Designing a minibinder against the antirestriction protein ArdR

The binder covers a patch of Pseudomonas ArdR where a strand bearing aromatic side chains lies beside a short helical stretch and loops rich in charged and polar residues. Every structure and outcome here is computed, so statements about binding describe the modelled interface and have not been checked by experiment.

The target sequence is: MQHSISDLRMIAREWRKKNEEQTGGIVCIWERSAFCWKNELRDPNHERPGVYAVLEDGQVFIAEGGDYSNGAKQWVEVAPAANKNPA

The starting binder, 66 residues long, is: MTLQEAIEITRNIKNDFKFAIYSHETYMEDGGFKKLSPEEAQIILDILKIQHKRMEKLLKALEALQ

The binder lays its first helix across this surface, from target Tyr68 at one end to target Asn39 at the other. Each variant is made from the running best and compared with it.

Binder Thr26, in the first helix, rests against target Cys36 and Lys38. What does Thr26Asp do?

Result: The variant ranks higher and becomes the running best. Asp26 forms a salt bridge with target Lys38 and a hydrogen bond to target His46. These gains probably outweigh its closeness to the like charges of target Asp43 and Glu47, and the loss of binder Glu29's salt bridge to target Arg42.

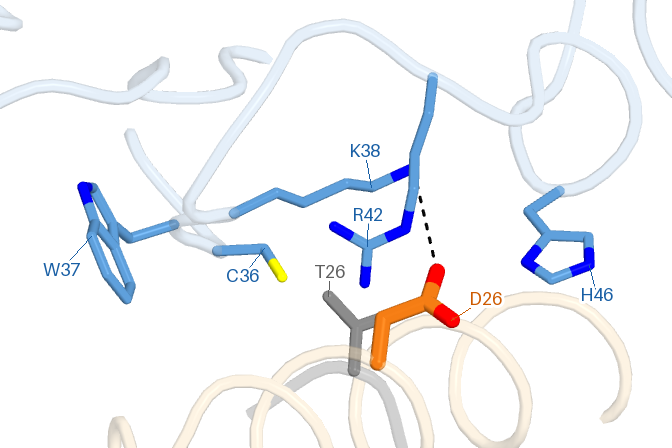
Thr26Asp, with the old side chain gray, the new one orange, and target residues including Cys36, Lys38 and His46 blue. Dashes in these pictures mark polar contacts in a single prediction; the text counts only contacts that most of the models share.

Binder Phe19, in the same helix, sits among target His46, Glu47, Arg48, Tyr68 and Gly71. What comes of adding a hydroxyl with Phe19Tyr?

Result: The ranking is about the same, so Phe19 stays. Tyr19 keeps those neighbours and adds hydrogen bonds to the backbone of target Tyr68 and Gly71. The bonds may only repay the cost of taking the hydroxyl out of water.

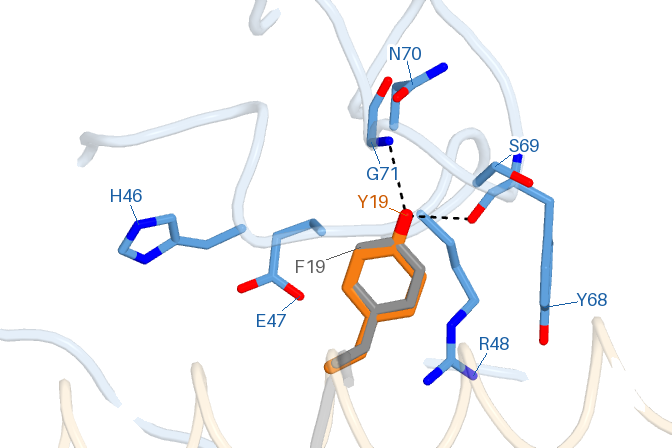
Phe19Tyr among target His46, Arg48, Tyr68 and Gly71.

Further along the helix, binder Tyr22 leans on target His46, and binder Ser23 on target Phe35 and Cys36. How do Tyr22Gln and Ser23Leu fare together?

Result: The pair ranks far lower and is dropped. The binder cannot be placed on the target with confidence, so there are no new contacts to read. Losing the ring or crowding the strand could each be responsible.

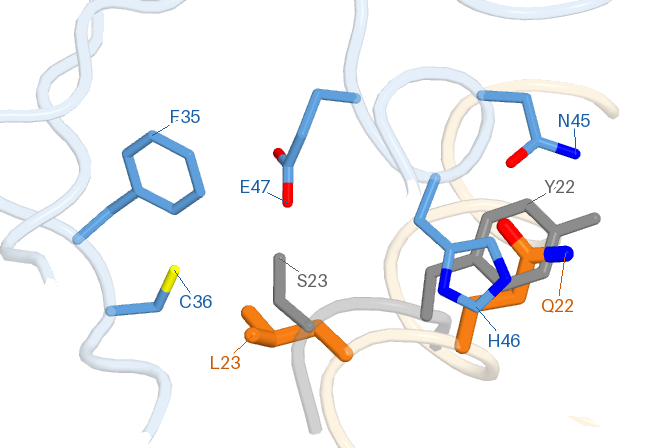
Tyr22Gln and Ser23Leu near target Phe35, Cys36 and His46.

Binder Lys34, in the loop after the first helix, touches target Glu21. What follows from Lys34Pro?

Result: Predicted binding hardly changes, and Lys34 remains. Pro34 only grazes target Glu21 and Gln22, which suggests that the lysine's contact contributes little.

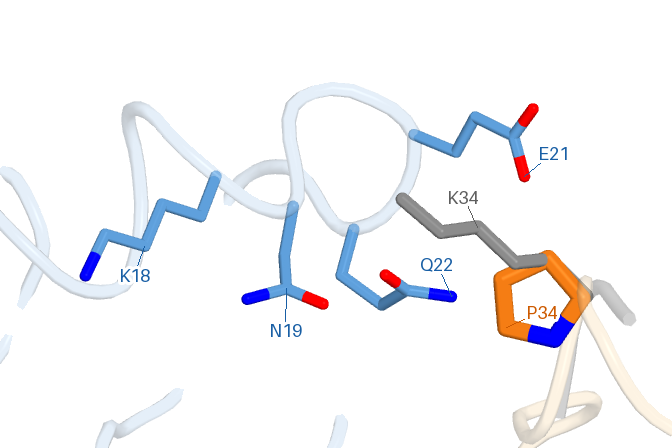
Lys34Pro beside target Glu21 and Gln22.

Binder Asn12, in the first helix, lies against target Tyr68. What does the hydrophobic swap Asn12Ile do?

Result: It ranks about level and is not kept. Ile12 scarcely reaches the target tyrosine, so close packing here seems to matter little.

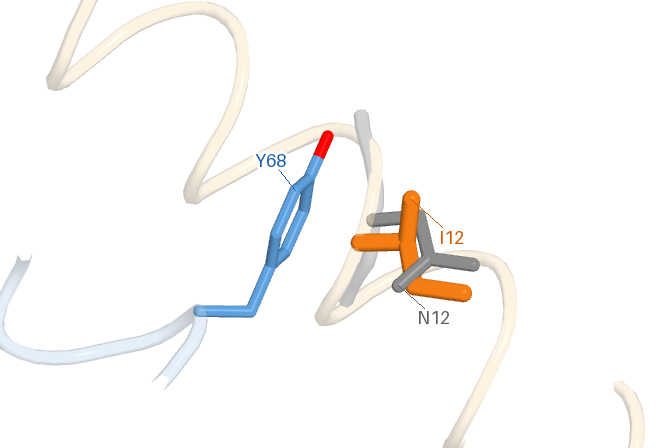
Asn12Ile beside target Tyr68.

The ring of binder Phe19 touches target His46, Glu47, Arg48, Tyr68 and Gly71. What happens with Phe19Ile, which is still hydrophobic but branched?

Result: The swap is predicted to diminish binding greatly and is discarded. Ile19 reaches only target Glu47 and Gly71. Binder Ser23 and Tyr27 lose packing on the target strand, although new contacts appear elsewhere. A broad, flat ring probably spans this site in a way that isoleucine cannot.

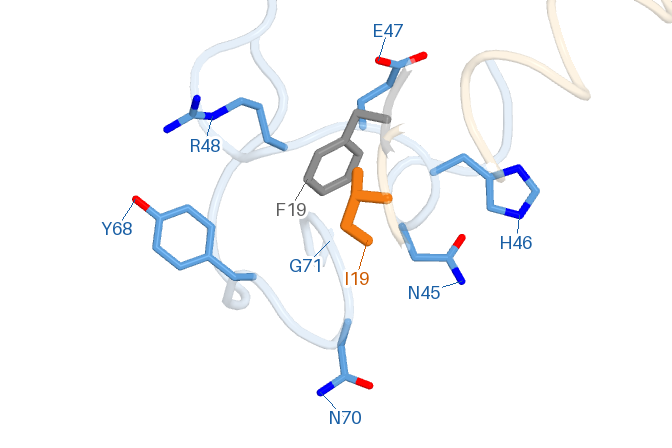
Phe19Ile among target His46, Glu47, Tyr68 and Gly71.

Binder Asp16, a helical turn away, makes a salt bridge with target Arg48 and a hydrogen bond to target Tyr68. How does Asp16Leu compare?

Result: There is little change in rank, and Asp16 stays. Leu16 loses both interactions and merely brushes target Arg48. The contacts do not explain this tolerance, though a salt bridge can be worth little where water competes for the charges.

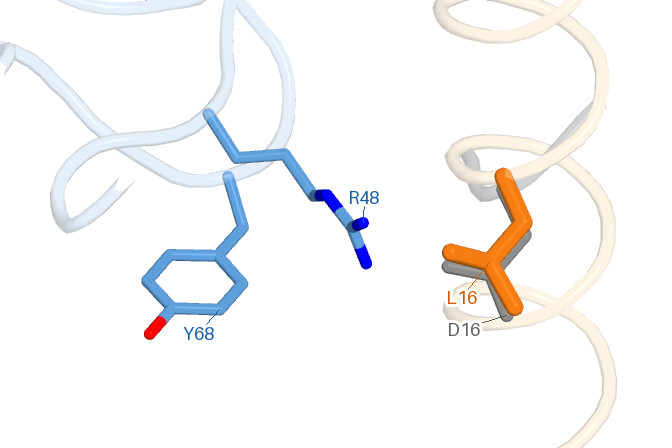
Asp16Leu beside target Arg48 and Tyr68.

Binder Tyr27, late in the first helix, lies on target Cys36 and Trp37. What is the effect of Tyr27Gln?

Result: This swap is predicted to boost binding, and it joins Asp26 in the running best. Gln27 still touches target Cys36 and now hydrogen bonds to the backbone of target Trp37. A slim amide that satisfies the strand's backbone may suit this spot better than a bulky ring.

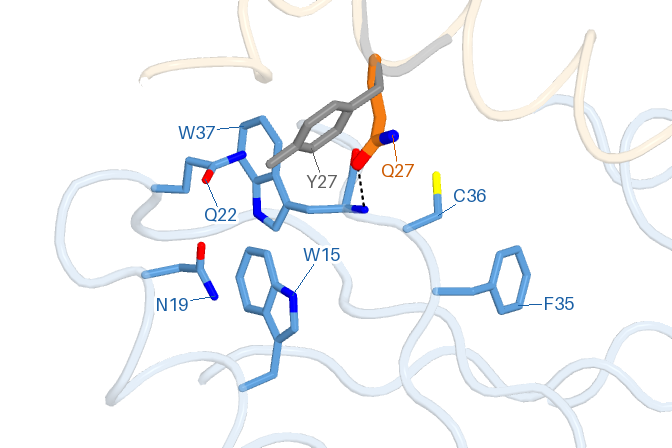
Tyr27Gln near target Phe35, Cys36 and Trp37.

Binder Gln51, in the second helix, has no lasting contact with the target. Where does Gln51Lys rank?

Result: It comes out about even, leaving the running best unchanged. Lys51 does not engage the target either, which is the likely reason.

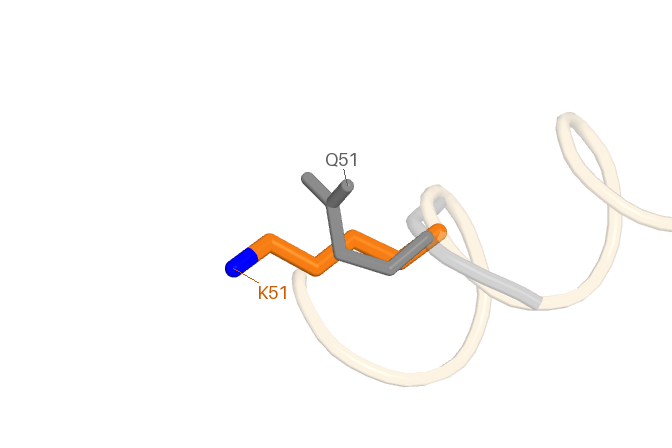
Gln51Lys, with no target residue close enough to draw.

Binder Asp30, at the end of the first helix, hydrogen bonds to the backbone and side chain of target Asn39 and forms a salt bridge with target Arg42. What does Asp30Leu do?

Result: The variant ranks far lower and is set aside. Leu30 rests against target Lys38 and Asn39, but the hydrogen bonds and salt bridge are gone. Leucine resembles aspartate in shape, so the missing carboxylate is the probable cause.

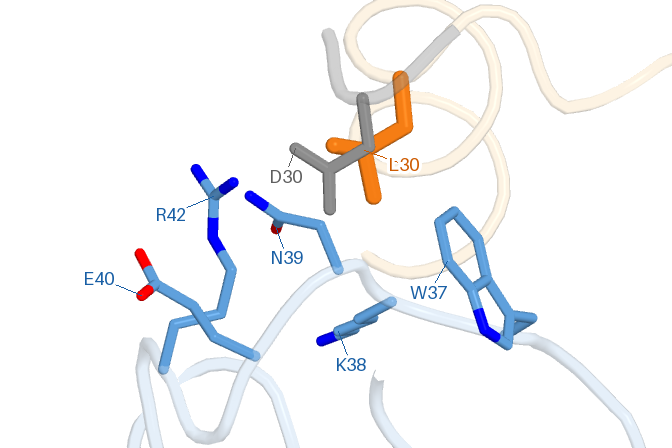
Asp30Leu near target Lys38, Asn39 and Arg42.

Binder Phe19 fills the site between target His46 and Tyr68, while binder Gln27 meets target Cys36 and the Trp37 backbone. What about Phe19Leu with Gln27Arg?

Result: Predicted binding falls sharply, and neither swap is kept. Leu19 loses touch with target His46 and Gly71. Arg27 gives up the backbone hydrogen bond and only skims target Asn19, Gln22 and Trp37. Either loss could account for the fall.

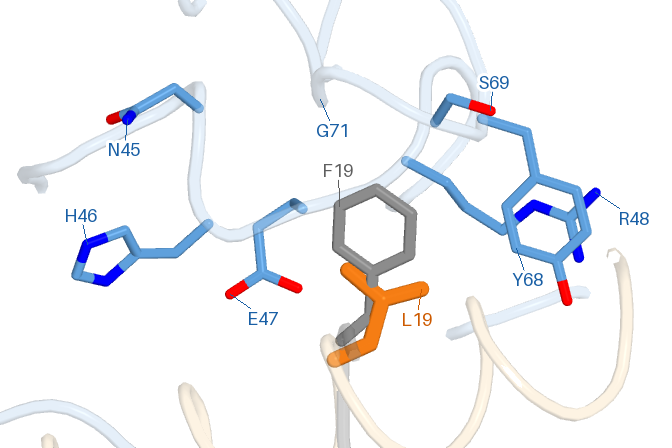
Phe19Leu among target His46, Arg48, Tyr68 and Gly71.

Binder Tyr22 touches target His46, and binder Ser23 now touches target Cys36. How do Tyr22Arg and Ser23Tyr fare?

Result: They rank far below the running best, which stands. Again no reliable bound arrangement emerges. Both variants at these positions remove the ring at 22 and enlarge residue 23, so the two effects cannot be separated.

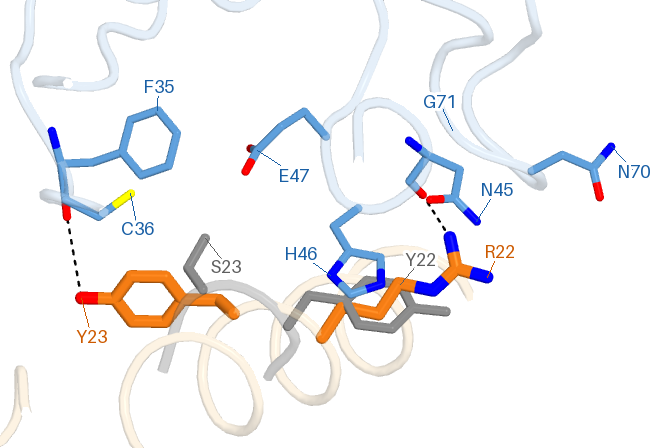
Tyr22Arg and Ser23Tyr near target Phe35, Cys36 and His46.

Binder Phe19 spans the site from target His46 to Tyr68, and the backbone of binder Gly32, in the loop, hydrogen bonds to target Gln22. What comes of Phe19Gln with Gly32Asn?

Result: Together they are predicted to diminish binding greatly, and both are dropped. Gln19 hydrogen bonds to target Arg48 and Tyr68 but loses most of the ring's packing. Asn32 bonds to target Gln22, while binder Gln27 loses its hold on the strand. The missing ring is a plausible cause, although replacing the flexible glycine may contribute.

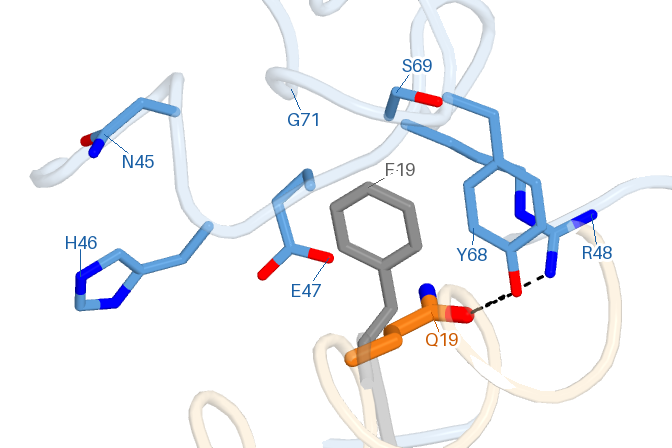
Phe19Gln among target His46, Arg48 and Tyr68.

Binder Asn12 touches target Tyr68, and binder Asp30 bonds to target Asn39 and Arg42. Where do Asn12Leu and Asp30Ile take the design?

Result: It ranks much lower, so the running best holds. Leu12 makes no stable contact, and Ile30 lies against target Trp37 and Lys38 without the aspartate's polar bonds. The earlier single swaps point toward position 30, though this pair cannot prove it.

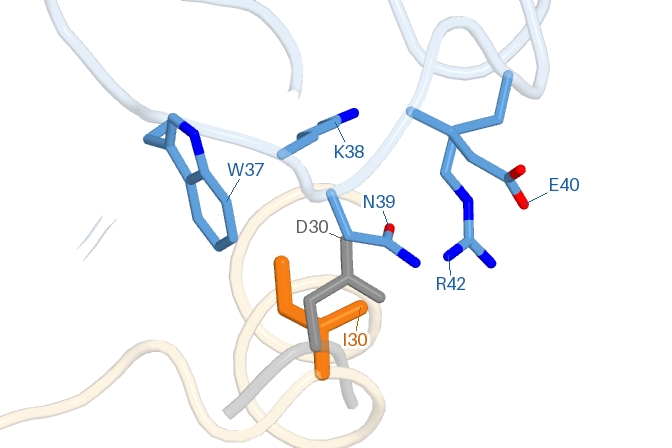
Asp30Ile near target Trp37, Lys38, Asn39 and Arg42.

Binder Ala6, early in the first helix, has no regular contact with the target, while binder Phe19 touches target His46, Glu47, Arg48, Tyr68 and Gly71. What happens with Ala6Ile and Phe19Tyr together?

Result: The pair ranks higher, and both swaps enter the running best. Tyr19 keeps the ring's packing and again hydrogen bonds to the backbone of target Tyr68 and Gly71. Binder Asp26 is no longer close to the like charge of target Glu47, and Ile6 stays out of the interface. Phe19Tyr alone made little difference before Gln27 was present, so the gain may come from Ile6, the changed background or the combination.

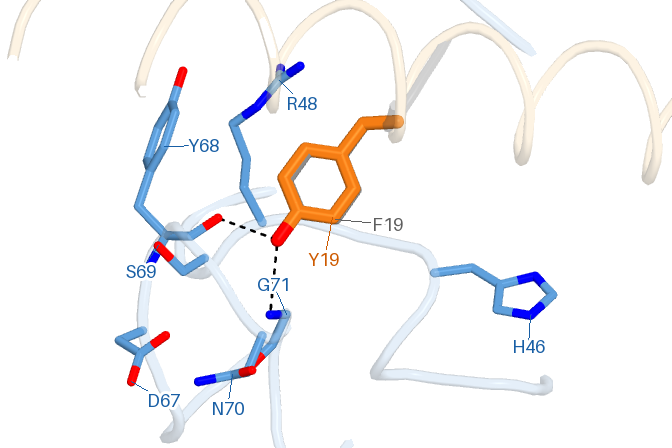
Phe19Tyr among target His46, Arg48, Asp67, Tyr68 and Gly71.

Binder Asp16 pairs with target Arg48, and it both touches and hydrogen bonds to target Tyr68. What does lengthening it with Asp16Glu do?

Result: The rank barely moves, and Asp16 is retained. Glu16 makes the same interactions, so the site appears to accommodate the extra carbon.

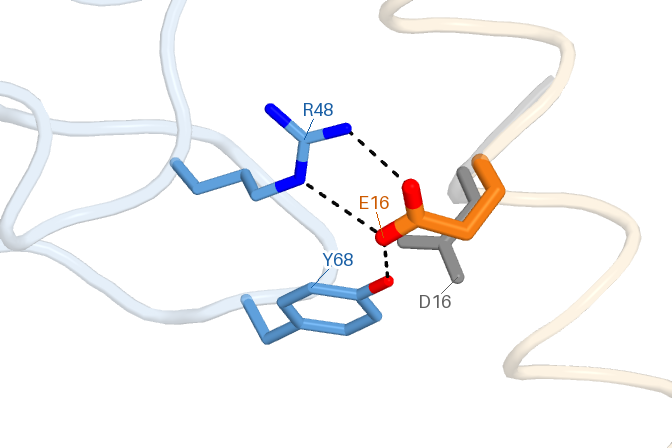
Asp16Glu beside target Arg48 and Tyr68.

Binder Asp16 engages target Arg48 and Tyr68, and binder Asp30 engages target Lys38, Asn39 and Arg42. How does Asp16Arg with Asp30Tyr compare?

Result: This variant ranks far lower and is not kept. Its position on the target is too uncertain to assign contacts. Losing the carboxylate at 30 fits the earlier falls, and Arg16 might also repel target Arg48.

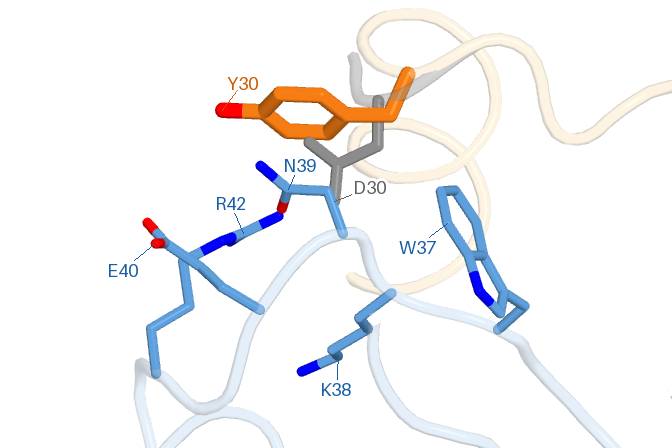
Asp30Tyr near target Lys38, Asn39 and Arg42.

The best design overall carries Ala6Ile, Phe19Tyr, Thr26Asp and Tyr27Gln. It ranks far higher than the start, and its interface is predicted with confidence.

Its sequence is: MTLQEIIEITRNIKNDFKYAIYSHEDQMEDGGFKKLSPEEAQIILDILKIQHKRMEKLLKALEALQ

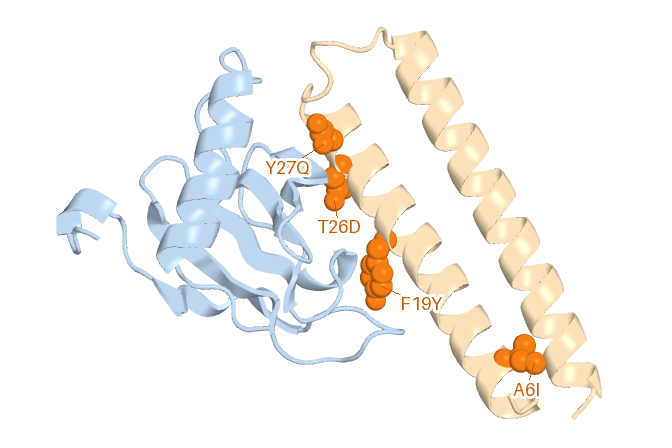
The whole final complex, with the target pale blue, the binder pale orange and the side chains that differ from the start as orange spheres.

What, then, does ArdR want from a binder? The predictions favor a helix with an aromatic ring at binder position 19, either phenylalanine or tyrosine, set among target His46, Glu47, Arg48, Tyr68 and Gly71. Further along, they favor well-matched polar side chains: aspartate at 26 for target Lys38 and His46, glutamine at 27 for the backbone of target Trp37, and aspartate at 30 for target Asn39 and Arg42. Binder positions 12, 16, 34 and 51 tolerate the single swaps tried.

The predictions disfavor a nonaromatic residue at binder position 19 and a hydrophobic one at 30. They also favor keeping binder Tyr22 and the small Ser23, although that evidence comes only from paired swaps.